# Editing a nanobody against a DUF3303 protein

The target was a DUF3303 domain-containing protein from the Terrabacteria group, and the sequence used may represent only one domain of it. Its binding site spanned several β-strands and the neighbouring helices and loops.

Target sequence: MYLVRRIYEVHPGQARKAATLVDKIGKAYEAAGSRSPSRVYFNSGTTPGTKNRVVMEWTDASLETPYREDRIRVDVSEWGAELSEISVGSEIEFWELMTEEKHLG

Starting nanobody (VHH) sequence: EVQLVESGGGVVQPGRSLRLSCAASGFTFRRYIISWVRQAPGKGLEWIGDIWGSEGTNYNPSLKSLVTISRDDSTNTLYLQMNSLRAEDTAIYYCAKEEWGQPFGYDLWGKGTLVTVSS

Every structure and outcome described here came from computational prediction, with nothing measured at the bench. Residues are numbered sequentially along each chain, not by an antibody scheme, and belong to the binder unless marked as the target's. Each trial was made on, and compared with, the best design so far, called the reference.

## Trial 1: W52F

W52, in CDR2, lay against target S87, V88, G89 and S90. When it became phenylalanine, computed binding went up, and the edit was carried forward.

The binder shifted, and F52 exchanged target V88 for target Y8 and S84. S54 and G56 gained backbone hydrogen bonds with target V88, while W47 left target I92 and F94, and D50 lost its salt bridge to target R6. The smaller ring may have let CDR2 approach the target backbone more closely.

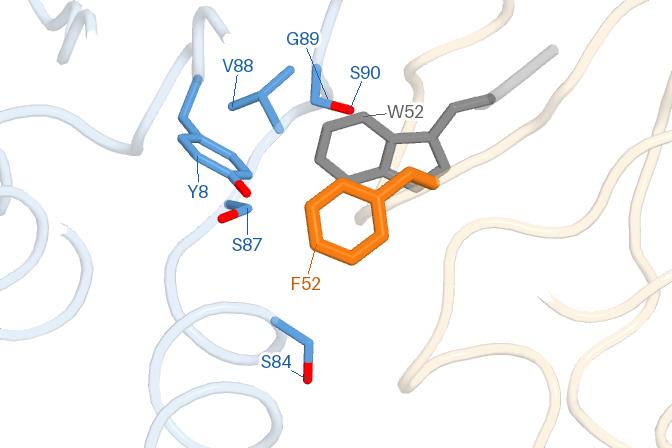
W52F is shown with the old side chain in gray, the new one in orange, and target Y8, S84 and S87 to S90 in blue. Here and below, any dashes link polar atoms that lie close in one sampled model; the description keeps to bonds found in a majority of the models.

## Trial 2: F104H

Histidine replaced F104, a CDR3 residue resting on target P66, I92 and F94. Computed binding went down, and the variant could not be placed reliably on the target. A polar ring probably suited this hydrophobic patch poorly.

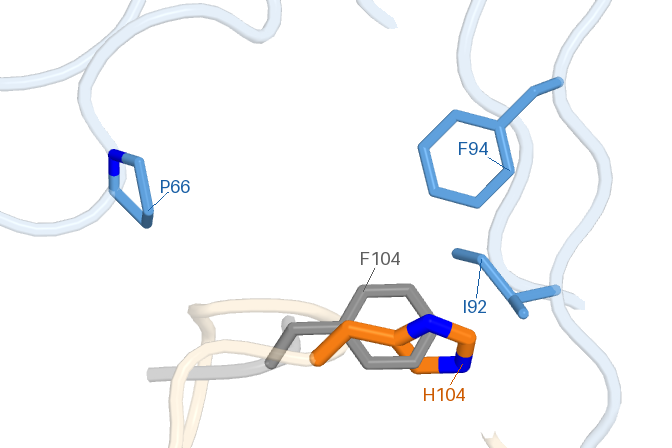
F104H is shown with target P66, I92 and F94.

## Trial 3: R31K

R31, in CDR1, only grazed target A81 and S84 and was changed to lysine. This brought computed binding down. K31 kept the positive charge and a faint contact with target S84, and such marginal contacts did not explain the loss.

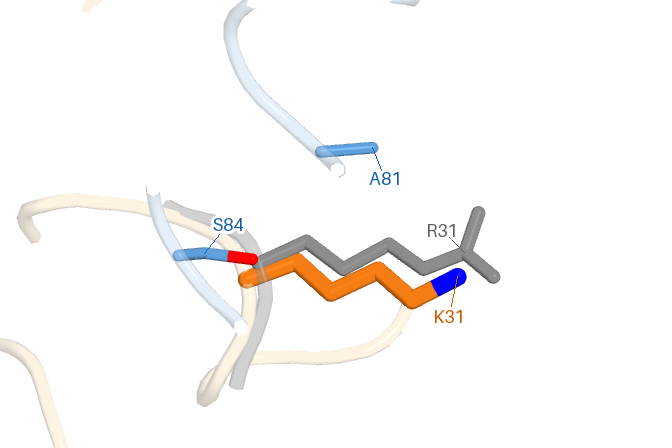
R31K is shown beside target A81 and S84.

## Trial 4: R31M and F52S

Methionine replaced the peripheral R31, and serine replaced F52, which contacted target Y8, S84, S87, G89 and S90. Computed binding went down sharply, and no dependable pose emerged. Losing the aromatic surface at position 52 was a plausible cause, although position 31 had also proved sensitive.

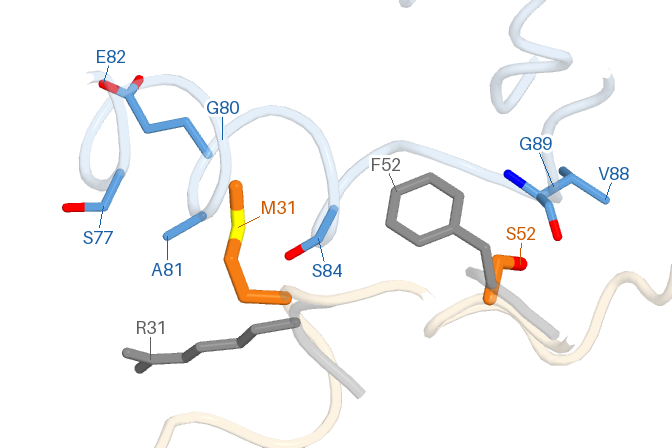
F52S and R31M are overlaid on the reference pose, near target residues including A81, S84, V88 and G89.

## Trial 5: F104L

F104, on the patch formed by target P66, I92 and F94, was next changed to leucine. Computed binding stayed about level, and the reference was kept. L104 packed only against target F94. Set beside the histidine result, this suggested that hydrophobicity mattered more here than aromaticity.

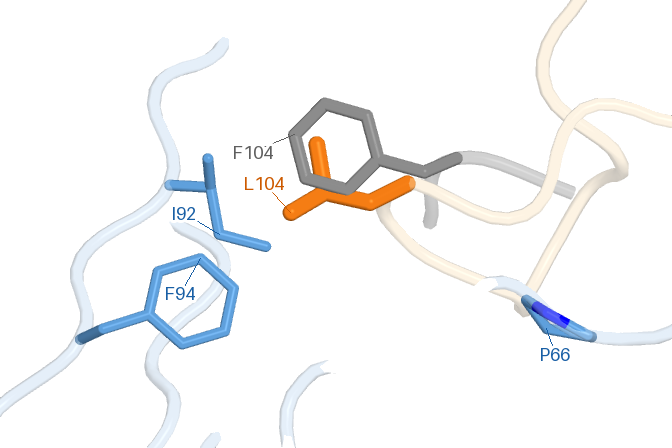
F104L is shown with target P66, I92 and F94.

## Trial 6: R31Q and S54T

Glutamine replaced R31, near target A81 and S84, and threonine replaced S54, whose CDR2 backbone hydrogen-bonded to that of target S87 and V88. There was a large drop in computed binding, and the binder's placement became uncertain. A β-branched side chain may have disturbed the CDR2 turn, but its effect could not be separated from that of R31Q.

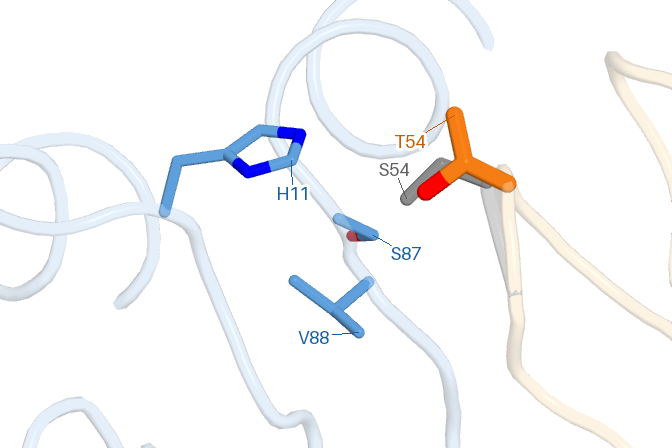
S54T is overlaid on the reference pose beside target H11, S87 and V88.

## Trial 7: F52T and G105W

F52, seated against target Y8, S84, S87, G89 and S90, became threonine. G105, a CDR3 residue brushing target P66 and R71, became tryptophan. Computed binding went down, with no trustworthy pose to inspect. Either the missing ring in CDR2 or the added bulk in CDR3 could have been responsible.

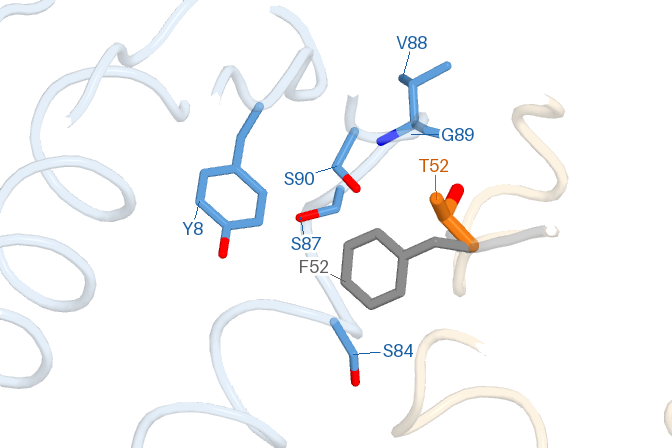
F52T is overlaid on the reference pose with target Y8, S84 and S87 to S90.

## Trial 8: D107P

Proline replaced D107, which formed a salt bridge from CDR3 to target R73. Computed binding fell steeply, and the complex was no longer predicted with confidence. Proline lacks both the charge and a backbone amide hydrogen, so it may have distorted the loop as well as removing the ion pair.

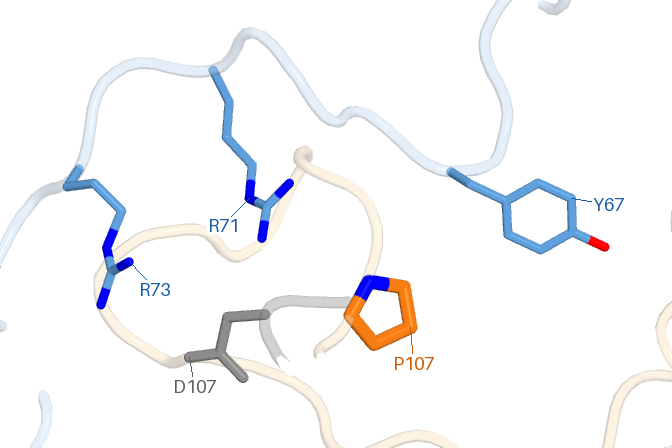
D107P is overlaid on the reference pose near target Y67, R71 and R73.

## Trial 9: G101W

G101, whose CDR3 backbone hydrogen-bonded to target R35, was changed to tryptophan. Computed binding went far down, leaving the pose unresolved. Glycine fits tight spaces and adopts backbone angles that other residues resist, and either property may have been needed here.

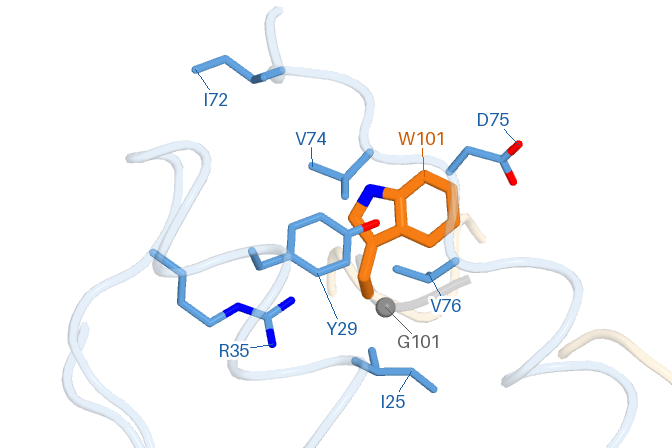
G101W is overlaid on the reference pose among target residues including I25, Y29, R35 and V76.

## Trial 10: G56S and F104L

Serine replaced G56, whose CDR2 backbone bonded to that of target V88, and leucine again replaced F104 on target P66, I92 and F94. Computed binding went up, and both edits entered the reference.

In a shifted pose, S56 hydrogen-bonded to the backbone of target S90. L104 contacted target I92 and F94, and its backbone bonded to target T65. I33 gained packing against target R6 and S90, and the R31 backbone bonded to target S84, while F52 left target Y8 and S84, and L45 left target Y67. Because F104L alone had been neutral, the gain probably came from the serine, either by itself or together with the leucine.

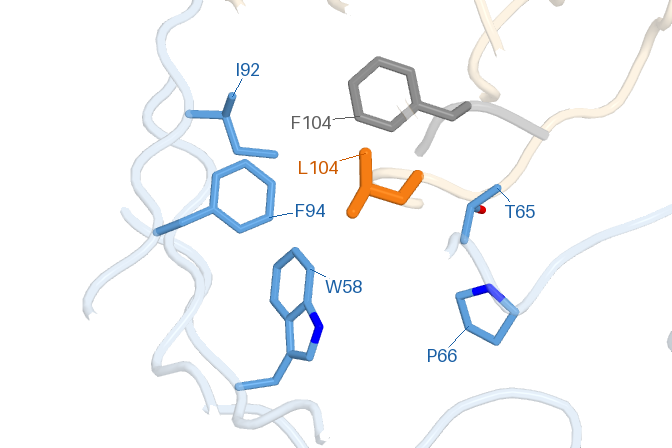
F104L is shown with target W58, T65, P66, I92 and F94.

## Trial 11: E99Q and Q102G

In CDR3, E99 became glutamine and Q102 became glycine. Both original residues had leaned on target Y29, with E99 hydrogen-bonding to it and Q102 also packing against and bonding to target R35. Computed binding went down by a wide margin.

Q99 touched target Y29 and V76 without the hydrogen bond, and G102 scarcely reached the target. R31 gained a salt bridge to target E85, but both R31 and W100 lost their bonds to target S84. The lost polar contacts with target Y29 and R35 offered a likely explanation, though neither edit was tested alone.

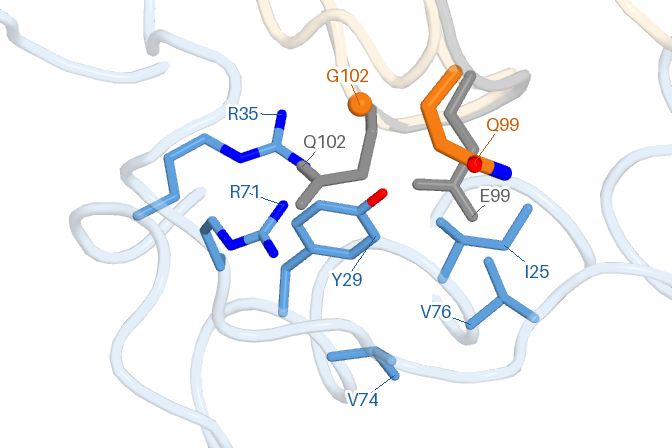
Q102G and E99Q are shown with target residues including I25, Y29, R35 and V76.

## Trial 12: R31G and W100V

R31, bonded through its backbone to target S84, became glycine. Valine replaced W100, a CDR3 residue that nestled among target Y8, G80, L83, S84 and S87 and also hydrogen-bonded to target S84. The pair sent computed binding down.

G31 preserved the backbone bond. V100, however, reached only target G80, L83 and S84 and made no hydrogen bond, and G101 lost its backbone bond to target Y8. Valine probably underfilled the site, although R31G may have contributed.

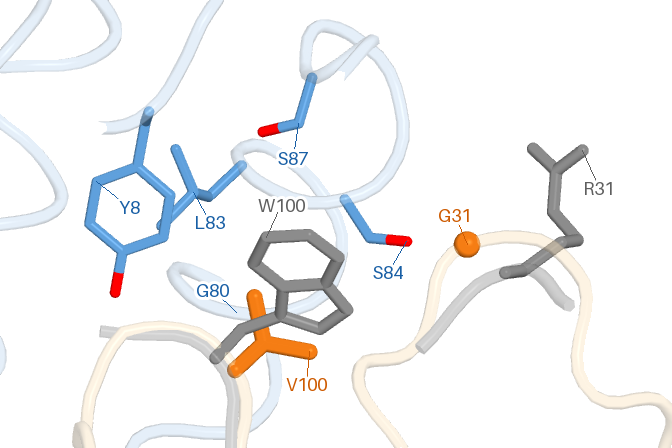
W100V and R31G are shown with target Y8, G80, L83, S84 and S87.

## Trial 13: S56G and T57I

S56, hydrogen-bonded to the backbone of target S90, reverted to glycine, while T57, which had no consistent target contact, became isoleucine. Computed binding dropped heavily.

G56 merely skimmed target V88 to S90, and I57 still made no lasting contact. Other contacts rearranged, with S54 regaining its backbone bond to target V88 and W47 leaving target F94. The result was consistent with a useful role for the S56 hydroxyl, though an indirect cost from T57I remained possible.

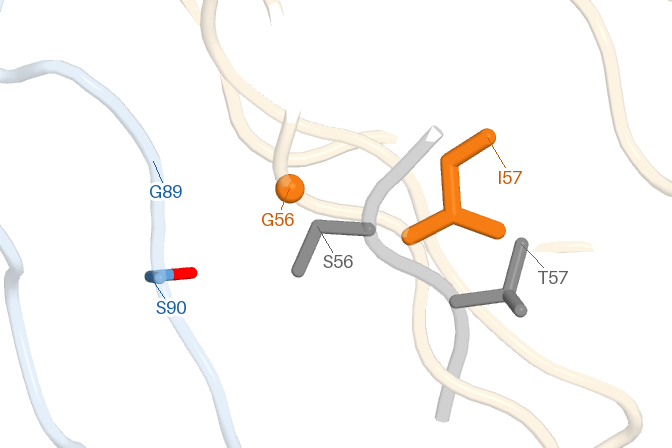
S56G and T57I are shown beside target G89 and S90.

## Trial 14: F29I and Q102N

Isoleucine replaced F29, a CDR1 residue without a stable target contact. Asparagine replaced Q102, which lay against target Y29 and R35 and hydrogen-bonded to the latter. Computed binding went up, and the variant became the reference.

I29 stayed away from the interface. N102 retained the contact with target Y29 and the bond to target R35, but no longer packed against that arginine. The contacts did not explain the gain, which might have reflected a better fit of the shorter amide or an internal adjustment of CDR1.

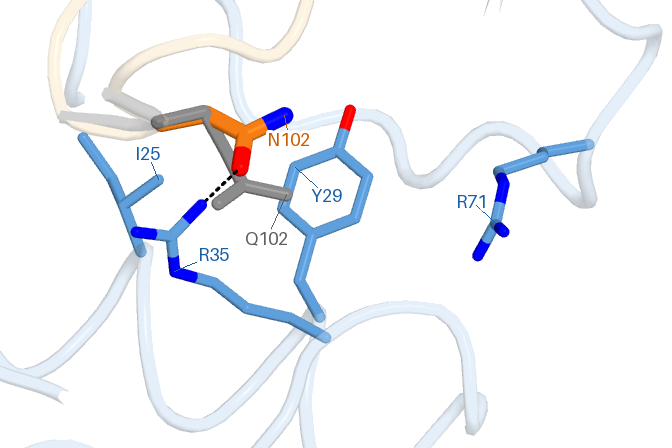
Q102N is shown with target I25, Y29, R35 and R71.

## Trial 15: E99K and L104I

E99, the hydrogen-bonding partner of target Y29, became lysine. L104, by then resting on target W58, P66 and I92, became isoleucine. Computed binding went down steeply, and no reliable arrangement was found. A positive charge may have been unwelcome at this arginine-rich site, or β-branching may have fitted position 104 poorly.

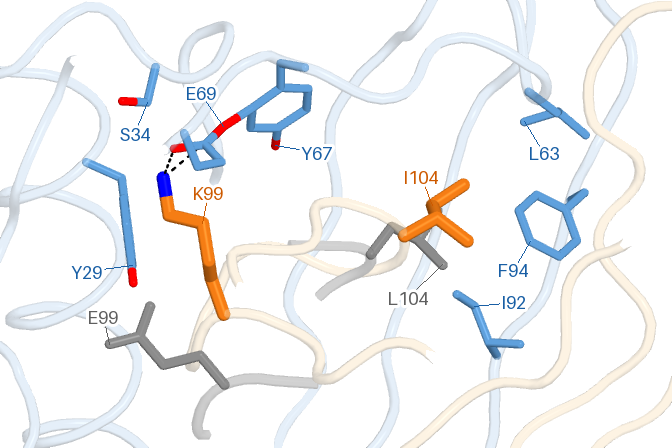
L104I and E99K are overlaid on the reference pose with target residues including Y29, Y67, I92 and F94.

## Trial 16: G101N and D107E

Asparagine replaced G101, whose backbone bonded to target Y8, and glutamate replaced D107, which by this stage only brushed target R73. A large fall in computed binding followed, with the pose left uncertain. Together with G101W, this suggested little tolerance for a side chain at position 101, although the longer acid at 107 could also have been costly.

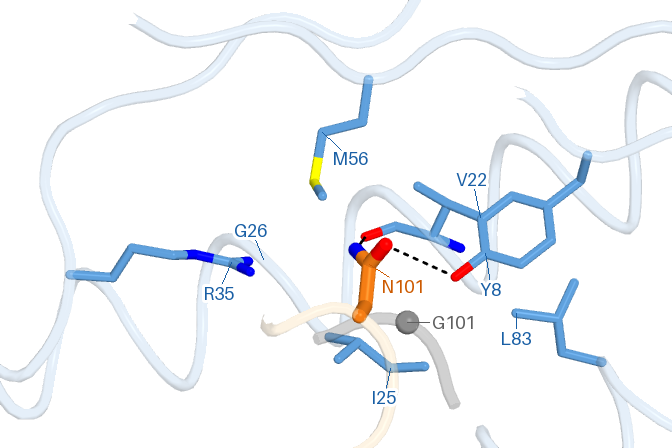
G101N is shown among target residues including Y8, I25, R35 and M56.

## Trial 17: P103V

Valine replaced P103, which sat in CDR3 against target R6, M56 and W58, with a backbone bond to target R35. Computed binding went down.

V103 kept these contacts except for target M56. G101 lost its bond to target Y8 and L104 left target W58, although S56 gained packing against target S90. The proline ring probably helped hold its neighbours in position.

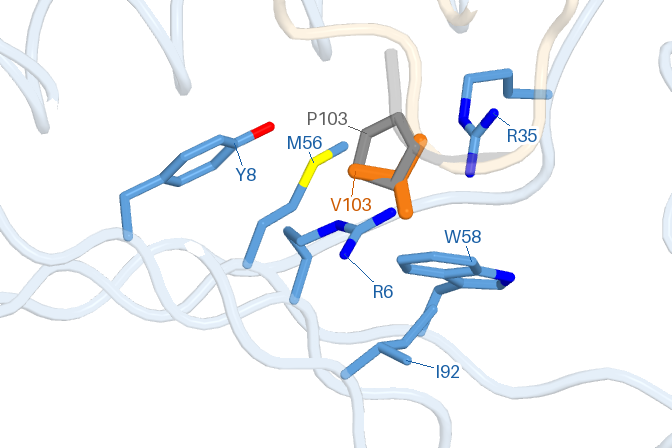
P103V is shown with target R6, Y8, R35, M56, W58 and I92.

## The resulting design and the target's preferences

The best design was that of trial 14, carrying F29I, W52F, G56S, Q102N and F104L. Its computed binding was far above that of the starting nanobody, and its interface was predicted with moderate confidence.

Final sequence: EVQLVESGGGVVQPGRSLRLSCAASGFTIRRYIISWVRQAPGKGLEWIGDIFGSESTNYNPSLKSLVTISRDDSTNTLYLQMNSLRAEDTAIYYCAKEEWGNPLGYDLWGKGTLVTVSS

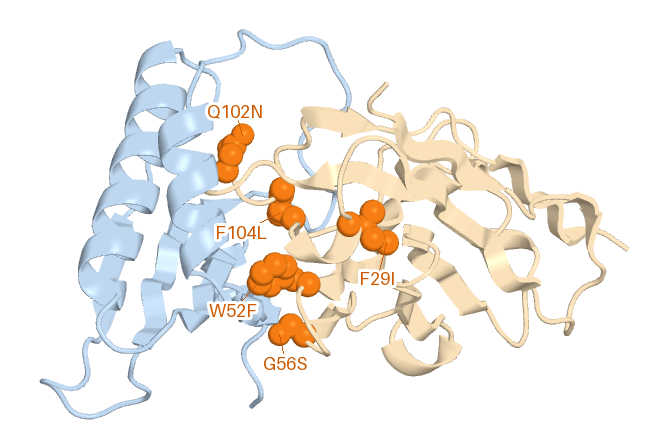
The final complex is shown with the target in pale blue, the binder in pale orange, and side chains that differ from the start as orange spheres.

CDR3 carried much of the modelled interface. The predictions favored glutamate at 99 to bond with target Y29, a large aromatic at 100 between target Y8 and L83, and glycine at 101. They also favored an amide at 102 facing target R35, proline at 103 against target M56 and W58, and leucine or phenylalanine at 104 near target P66 and I92.

In CDR2, they favored phenylalanine at 52 against target S87 to G89 and a small hydrogen-bond donor at 56 for the backbone of target S90. Unedited positions completed the interface: D50 and E98 formed salt bridges with target R6, I33 and W47 supplied packing, L45 met target Y67 and R68, and N58 bonded to the backbone of target S90 and I92.

Single edits argued against histidine at 104, bulk at 101, valine at 103, proline at 107 and even lysine at 31. Less certainly, because they came in pairs, other edits argued against small polar residues at 52, threonine at 54, loss of the acid at 99, and trimming 100 to valine or 102 to glycine. Overall, the predictions favored modest changes that preserved loop shape, hydrophobic packing and hydrogen bonds to the target's backbone.